The target is a thioesterase domain-containing protein from Saccharomycetales.

Target sequence: MGKHNHRPRLYDFPFTKTIDSRWSDIDRYGHLNNTVYYVLYDALINSYYTAHCGWDPADASQQIGLVVSSATDYFDIVDGFPHPITLGLAVTKLGNSSVEFKIGVFQGAKDQQGIVNSYDTAKAIGKFVHVFVDRSTNKTNPNGLSPNLRNGLVKILKEKPNL

Starting minibinder sequence: MEEELEELEEEFLEHMERQIEFMEEAMERPGGGNVSMVIRLVRDGEVVYESRARVSDFEDREELREFMREVYREALRRLREVLEEEEEEEQ

Predicted complex (target, then binder):
């Protein structure tokens, strides 16, 4: 593993999205609720599928991803509502029928020009795994991920994060 | 069905080991006790299986590995049940 205990920065993520946080996302201390991280990861990933993988929720012929695991490392507290949150997404492993994502959670404060600081360090790092099945059969496809999924996911694949 | 599930199990096991490594690496780091994991199966927008773990729940790597493997086995068992229930309930 030779990997440092280094916190990624926003510029390490080829896909990013800034969202408004919601009142329902915070715990009684105003911090982002630990249970919400899974929801944010899922929403970010599905946004990517829709925007870049040709995913259409109305198309029953498409492959569908199951959530099989999500793990989160917390470095700092994330302030929730009313503060915005910026999420970063990268693919760290692309399997025959599966994908592993790395997600960065950033506070996402904007400067006077409305730009999120790309040097911001992650407040939390998540890993999220999807395993894909054909919706009509509920089974993996022997040929693997569909071309649309594979082509979109490859665009954010970080093949040499260690070098 | 059986062959497809075996292929799914092989990929799932690979992801399991990678997630175990993620959690284990945190055990040796100051502050790593706060690292957490959630495993969920979501079907048609509903959570049909969920398990949670935090690195600080475990005294050593062997305890964490044993727990994580049991969780992954439960998740696979639940997945098979959900898929087979749908087939059995068809008219």
């Amino acid at each position: 593993m030779g990997k440092h205990n280094h916190r990624p920065r926003l510029y390490d993520f080829p896909f990013t999205k800034t969202i408004d946080s919601r009142w329902s996302d915070i715990d009684r201390y105003g911090h982002l609720n630990n249970t919400v991280y899974y929801v944010l990861y899922d929403a970010l990933i599905n946004s990517y599928y829709t925007a870049h993988c040709g995913w259409d929720p109305a198309d029953a012929s498409q492959q569908i991803g199951l959530v099989v695991s999500s793990a989160t490392d917390y470095f700092d507290i994330v302030d929730g509502f009313p503060h915005p949150i910026t999420l970063g997404l990268a693919v760290t492993k692309l399997g025959n029928s599966s994908v592993e994502f790395k997600i960065g959670v950033f506070q996402g404060a904007k400067d006077q020009q409305g730009i999120v600081n790309s040097y911001d360090t992650a407040k939390a790092i998540g890993k999220f795994v999807h395993v894909f099945v054909d919706r009509s059969t509920n089974k993996t496809n022997p040929n693997g991920l569909s071309p649309n999924l594979r082509n979109g996911l490859v665009k954010i694949l970080k093949e040499k994060p260690n070098l | 069905m059986e062959e497809e599930l075996e292929e799914l199990e092989e990929e799932f096991l690979e992801h399991m080991e990678r997630q175990i490594e993620f959690m284990e690496e945190a055990m040796e780091r100051p502050g790593g006790g706060n690292v957490s994991m959630v495993i969920r199966l979501v079907r048609d927008g509903e959570v049909v299986y969920e398990s949670r773990a935090r690195v600080s729940d475990f005294e050593d790597r062997e305890e964490l590995r044993e727990f994580m493997r049991e969780v992954y086995r439960e998740a696979l068992r639940r997945l098979r049940e959900v898929l087979e229930e749908e087939e059995e309930e068809e008219q």

Every structure and binding effect described here is computed rather than measured.

The first design swaps binder Phe22 to Met and Glu25 to Leu, both in the first helix. Phe22 rests against target Ala71, Asp73 and Lys127, while Glu25 has no steady partner. In the prediction, this variant behaves as a severely compromised binder and finds no reliable placement. Methionine may be a poor substitute for the flat ring, although the swaps are not tested separately.

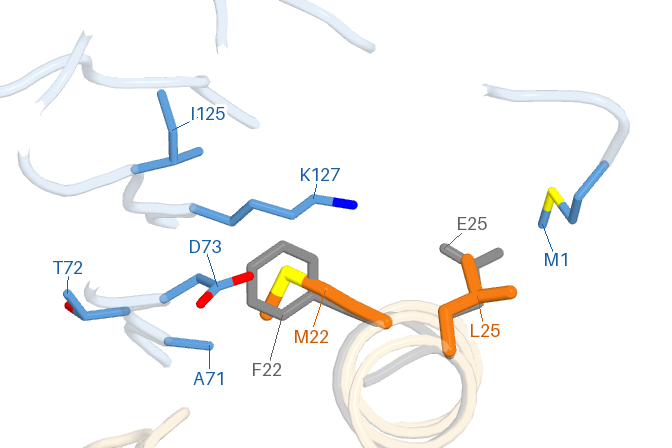
Phe22 to Met and Glu25 to Leu are overlaid on the earlier pose, with old side chains gray, new ones orange and target residues, including Ala71, Asp73 and Lys127, blue. In every panel, a dashed line is a polar contact in that particular model; some don't hold up in repeat predictions, and the text doesn't count them.

The next design swaps Arg18 to Ala and Gln19 to His in the first helix, and Met37 to Gln in the first strand. Arg18 forms a salt bridge with target Glu100, Gln19 hydrogen-bonds to target Ser69, and Met37 touches target Ala71. The computed verdict is greatly reduced binding. No dependable complex emerges, and the missing charge pair is only one possible cause.

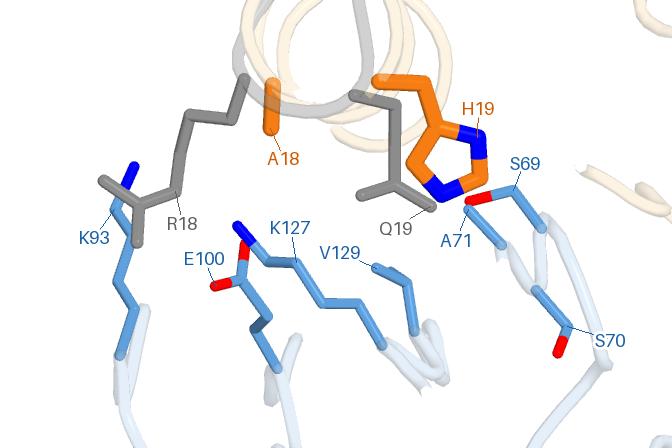
Arg18 to Ala and Gln19 to His are overlaid on the earlier pose near target Ser69, Lys93 and Glu100.

Glu11 to Ala and Glu14 to Asn also alter the binder's first helix. Glu11 hydrogen-bonds to the target backbone at Ser97 and Ser98, and Glu14 pairs with target Lys93. The model suggests that these swaps leave affinity far lower than before. The binder's position becomes uncertain, perhaps because one or both carboxylates anchor the helix.

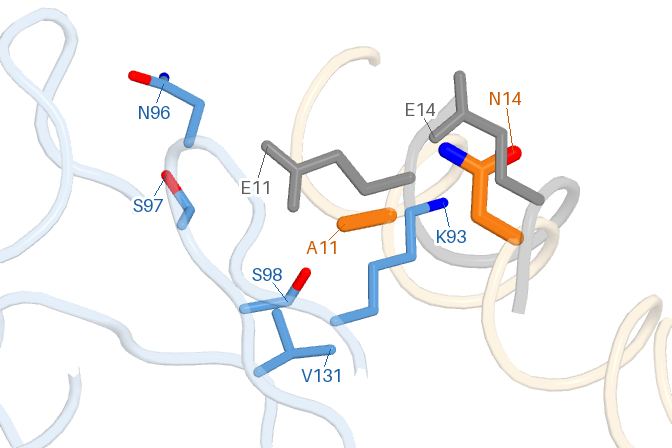
Glu11 to Ala and Glu14 to Asn are overlaid on the earlier pose near target Lys93, Ser97 and Ser98.

Binder His15, which hydrogen-bonds to target Ser98 and lies against target Glu100 and Val129, is swapped to Thr. On its own, this swap greatly weakens the predicted interaction. The binder no longer docks convincingly, and threonine is probably too short to reproduce the ring's contacts.

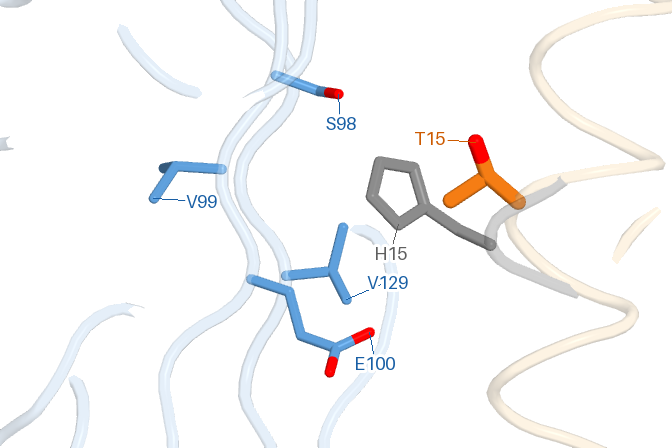
His15 to Thr is overlaid on the earlier pose near target Ser98, Glu100 and Val129.

Another design combines Glu4 to Leu, Phe22 to Tyr and Ile39 to Leu. Glu4, early in the first helix, grazes target Lys139 and Thr140, Phe22 covers the patch around target Ala71, and strand residue Ile39 meets target Ser69. This variant is entered as a badly impaired binder in the model. Without a trustworthy placement, the loss cannot be traced to the added hydroxyl or to either leucine.

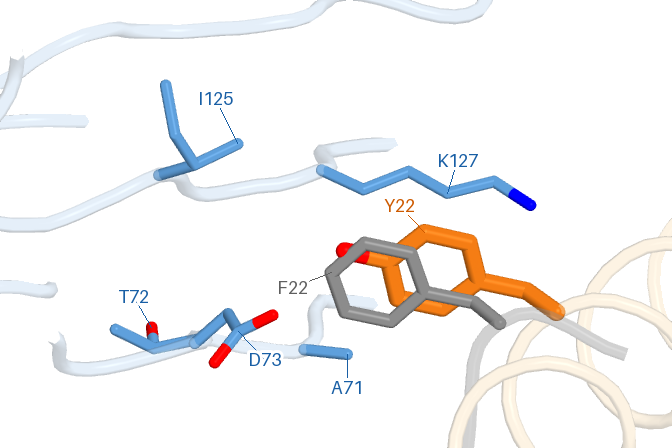
Phe22 to Tyr is shown beside target Ala71, Asp73 and Lys127.

His15 to Tyr revisits the binder position facing target Ser98, Glu100 and Val129. The variant behaves as a much poorer binder in the prediction, again with no settled placement. Since both a smaller and a larger replacement fare badly, the site appears to suit histidine's particular size and hydrogen-bonding geometry.

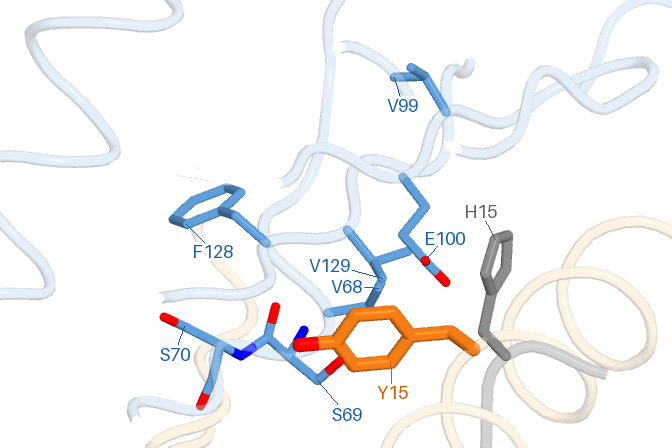
His15 to Tyr is overlaid on the earlier pose near target Ser69, Glu100 and Val129.

Ser36 to Glu in the first strand comes with Glu86 to Met in the second helix. Ser36 pairs its backbone with target Thr72 and hydrogen-bonds to target Tyr74, while Glu86 hydrogen-bonds to target Asn138. The predicted verdict is greatly improved binding. Glu36 only brushes the target, Met86 leans on target Arg135, and binder Phe12 and Ile39 reach target Val67. Better nonpolar packing may outweigh the lost hydrogen bonds, though neither swap can be credited alone. This becomes the working design.

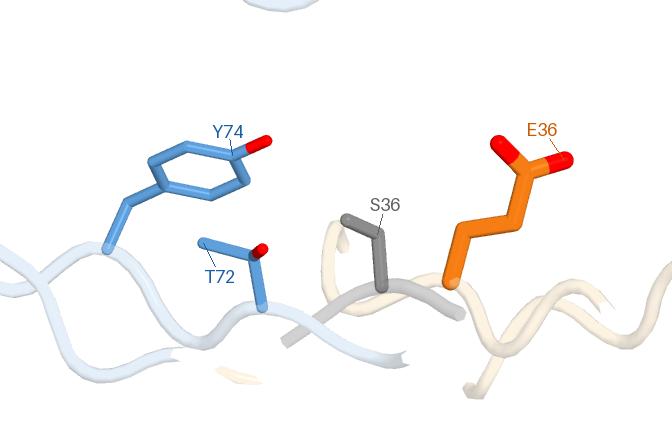
Ser36 to Glu is shown beside target Thr72 and Tyr74.

Tyr72 to Arg and Met86 to Leu change the binder's second helix, where Tyr72 hydrogen-bonds to target Ser69 and Met86 contacts target Arg135. The model puts affinity below that of the working design. Arg72 finds no steady partner and Leu86 only skims target Val133 and Arg135, so either swap could loosen this helix's hold.

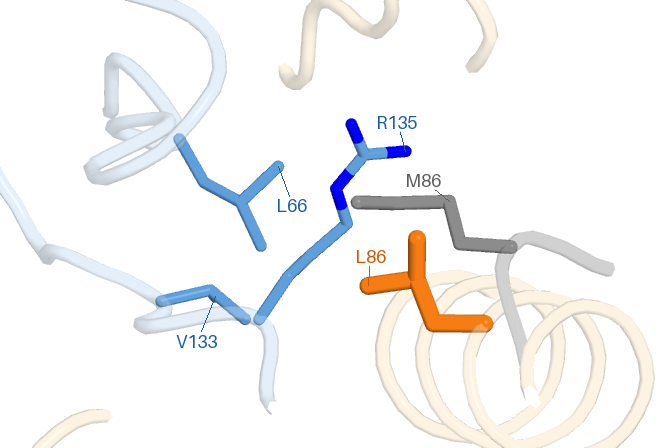
Met86 to Leu is shown beside target Leu66, Val133 and Arg135.

The following design swaps Leu8 to Ile, Arg18 to Gln and Arg29 to Met. Leu8 lightly touches target Ser97 and Val131, Arg18 pairs with target Glu100, and loop residue Arg29 pairs with target Asp73 while resting on target Phe75. Together the swaps sharply weaken the computed interaction. No clear binding mode remains, plausibly because neutral side chains cannot replace the salt bridges.

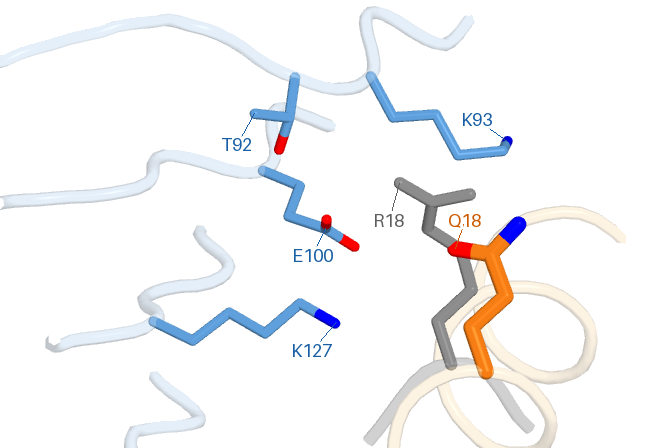
Arg18 to Gln is overlaid on the earlier pose near target Lys93, Glu100 and Lys127.

Glu4 to Leu and Glu25 to Arg accompany the reversal of Met86 to Glu. In the working design, Glu4 touches target Asn141, Glu25 has no stable contact, and Met86 meets target Arg135. The prediction classes this as a heavily impaired binder. Leu4 grazes target Thr140, Arg25 stays unpaired, and Glu86 returns to target Asn138. The result fits a useful role for Met86 without isolating it.

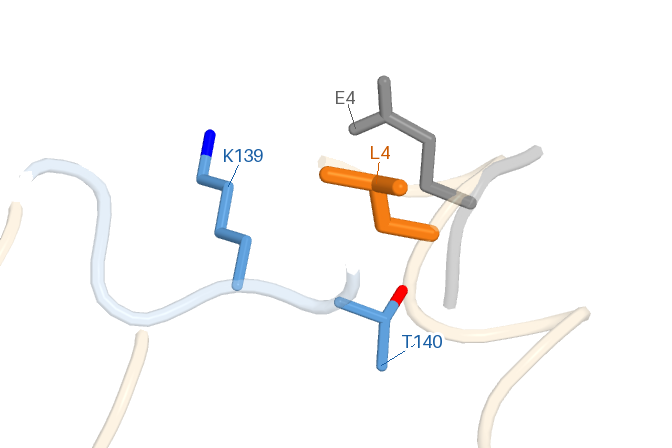
Glu4 to Leu is shown near target Lys139 and Thr140, with the old binder overlaid on the new pose.

Phe22 to Ala, Ile39 to Phe and Asp44 to Asn come next. Phe22 covers target Ala71, Asp73, Ile125 and Lys127, Ile39 touches target Val67 and Ser69, and loop residue Asp44 pairs with target Arg135. The modelled variant behaves as a far weaker binder. Ala22 and Asn44 lose steady contact, while Phe39 sits on target Val68 and Ser69. The vacated patch and the broken salt bridge are both plausible causes.

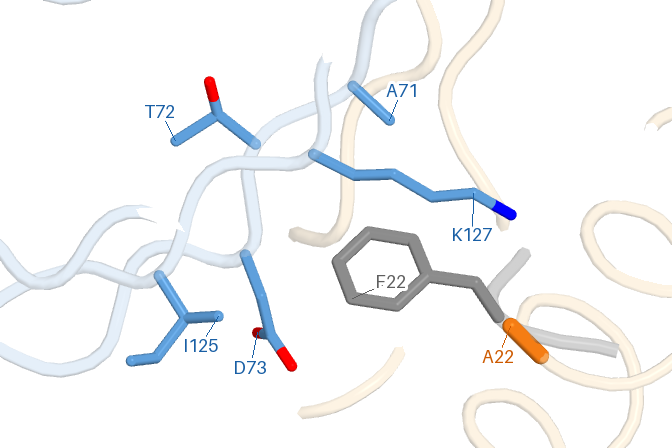
Phe22 to Ala is shown beside target Ala71, Asp73, Ile125 and Lys127.

Ile39 to Leu is then made alone, at the strand position touching target Val67 and Ser69. The computed verdict is reduced binding. Leu39 keeps target Ser69 but loses Val67, and binder His15 parts from target Lys93 and Glu100. Isoleucine, which branches close to the backbone, may fit this strand better.

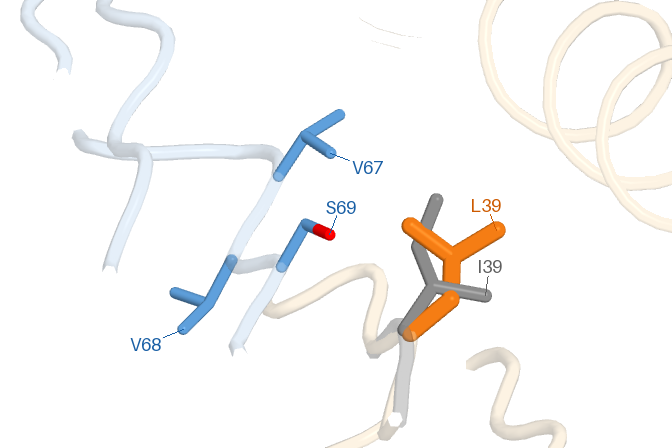
Ile39 to Leu is shown beside target Val67, Val68 and Ser69.

Ile39 to Leu recurs with Phe12 to Met and Glu36 to Gly. Binder Phe12 and Ile39 both contact target Val67, while Glu36 brushes target Tyr38 and Ser70 through Thr72. The model suggests that affinity ends up lower. Met12 makes only faint contact, Leu39 shifts to target Val68, and Gly36 forms a backbone hydrogen bond to target Tyr38. Leu39 is unfavorable by itself, so the share of the other swaps is unclear.

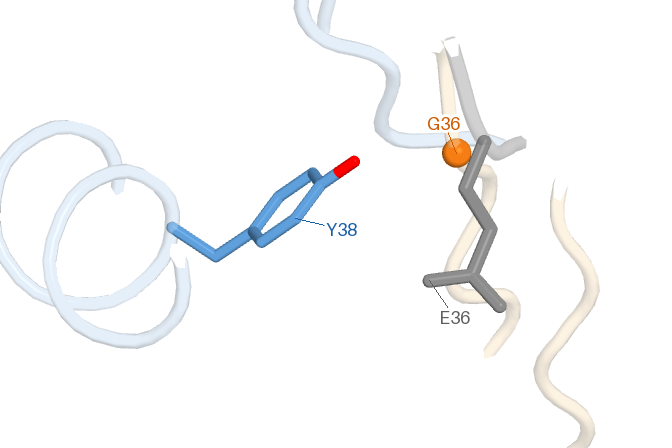
Glu36 to Gly is shown beside target Tyr38.

Binder Val38, whose backbone pairs with target Ser70, is swapped to Leu. This leaves the predicted interaction essentially alone. Leu38 keeps the pairing, which probably depends little on the side chain, and adds contact with target Tyr38 for no net benefit. The swap is not carried forward.

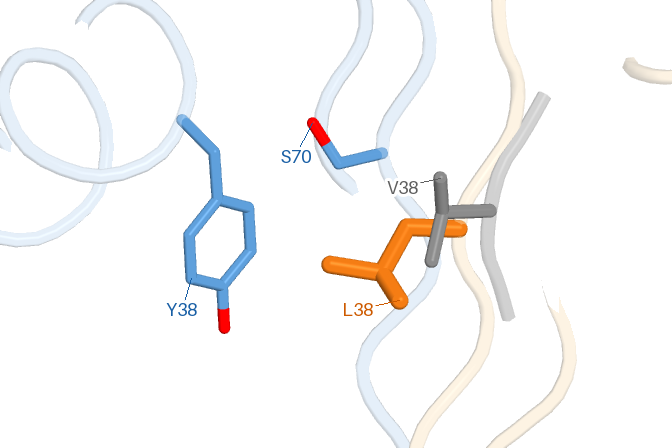
Binder Val38 to Leu is shown beside target Tyr38 and Ser70.

Glu4 to Asp shortens the side chain touching target Asn141, and Glu36 to Ile replaces one lying loosely near target Tyr38. The variant registers as an impaired binder in the prediction. Asp4 grazes target Pro142, and Ile36 makes a backbone hydrogen bond to target Tyr38. Binder Asp44 also loses its salt bridge to target Arg135, which may contribute.

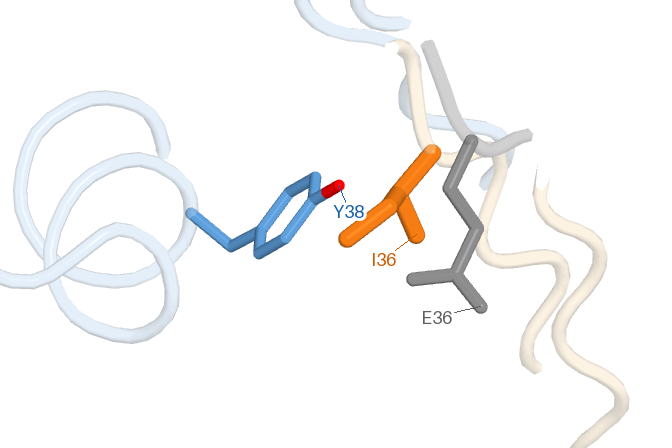
Glu36 to Ile is shown beside target Tyr38.

Gln19 to Asp, Glu25 to Arg and Glu28 to Arg change the charges along the first helix. Gln19 hydrogen-bonds to target Ser69, and neither glutamate steadily touches the target. The variant behaves as an improved binder in the model. Asp19 keeps the hydrogen bond and adds a salt bridge to target Lys127, Arg25 approaches the like-charged target Lys102, and Arg28 has no partner. The salt bridge is a plausible reason, though no design isolates it. All three swaps join the working design.

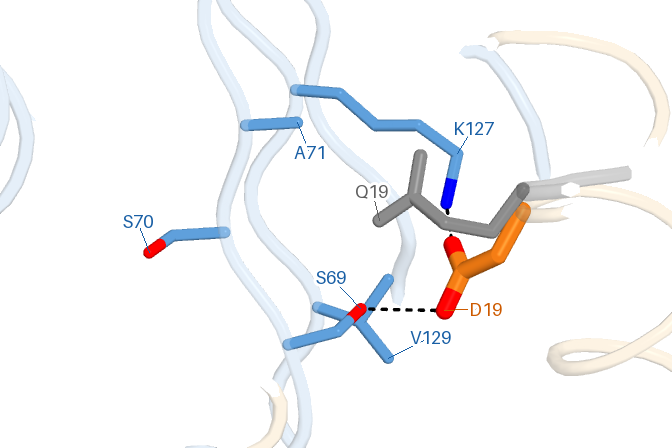
Gln19 to Asp is shown beside target Ser69 and Lys127.

Arg29 to Ala trims the loop side chain that pairs with target Asp73 and rests on target Phe75. The predicted verdict is greatly reduced binding. Ala29 only brushes target His4, and binder Phe22 also loses target Asp73. Arginine's charge and reach probably secure this end of the interface.

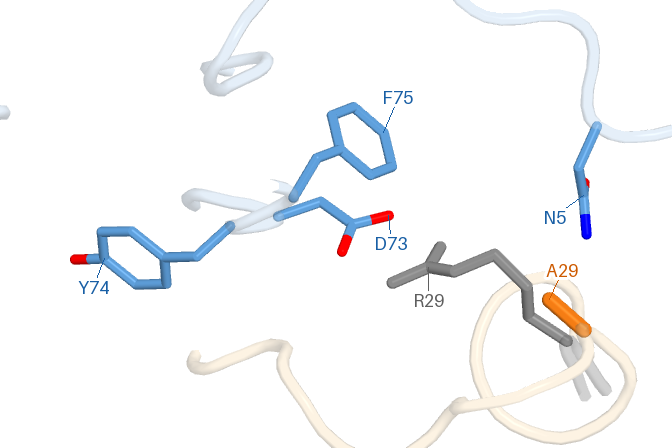
Arg29 to Ala is shown beside target Asp73, Tyr74 and Phe75.

Arg40 to Lys alters a strand residue that touches and hydrogen-bonds to target Tyr38 and pairs its backbone with target Val68. The model suggests that the swap leaves affinity higher than before. Lys40 retains those contacts and adds target Val67, perhaps because its slimmer tip lets the chain settle closer. The swap is kept.

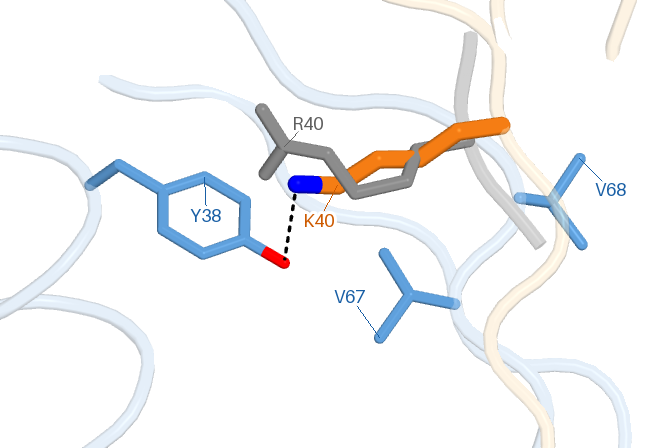
Arg40 to Lys is shown beside target Tyr38, Val67 and Val68.

The best design overall carries Gln19 to Asp, Glu25 to Arg, Glu28 to Arg, Ser36 to Glu, Arg40 to Lys and Glu86 to Met. It is predicted to bind far better than the starting design, with a confidently modelled interface.

Final sequence: MEEELEELEEEFLEHMERDIEFMERAMRRPGGGNVEMVIKLVRDGEVVYESRARVSDFEDREELREFMREVYREALRRLREVLEEMEEEEQ

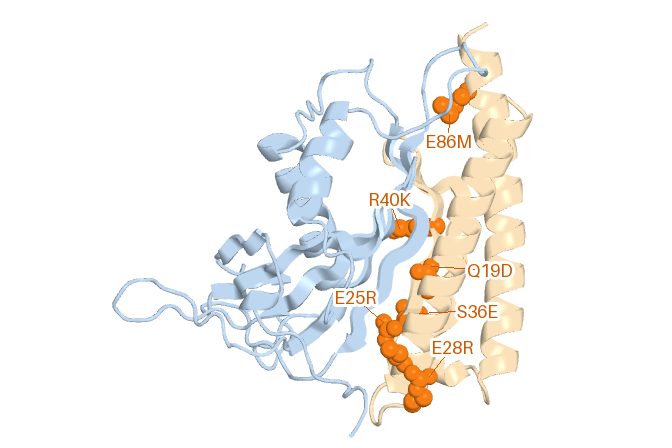
The final complex shows the target in pale blue and the binder in pale orange, with side chains that differ from the start as orange spheres.

Against this target, the predictions favor a first helix with matching polar groups: Glu11 for the target backbone at Asn96 through Ser98, Glu14 for target Lys93, His15 for target Ser98, Arg18 for target Glu100 and Asp19 for target Lys127. They also favor Phe22 over target Ala71 and Arg29 against target Asp73 and Phe75. The binder's strand pairs with target Ser70 and Val68 through positions 38 and 40, accepting Val or Leu at 38 and preferring Ile to Leu at 39 and Lys to Arg at 40. Asp44 opposite target Arg135 and nonpolar Met86 near target Val133 extend the interface.

The predictions argue most directly against Thr or Tyr at binder position 15, Ala at 29 and Leu at 39. Removing the charges at 11, 14, 18 or 44, or replacing Phe22 or Met86, also looks unfavorable, although that evidence comes only from combined swaps.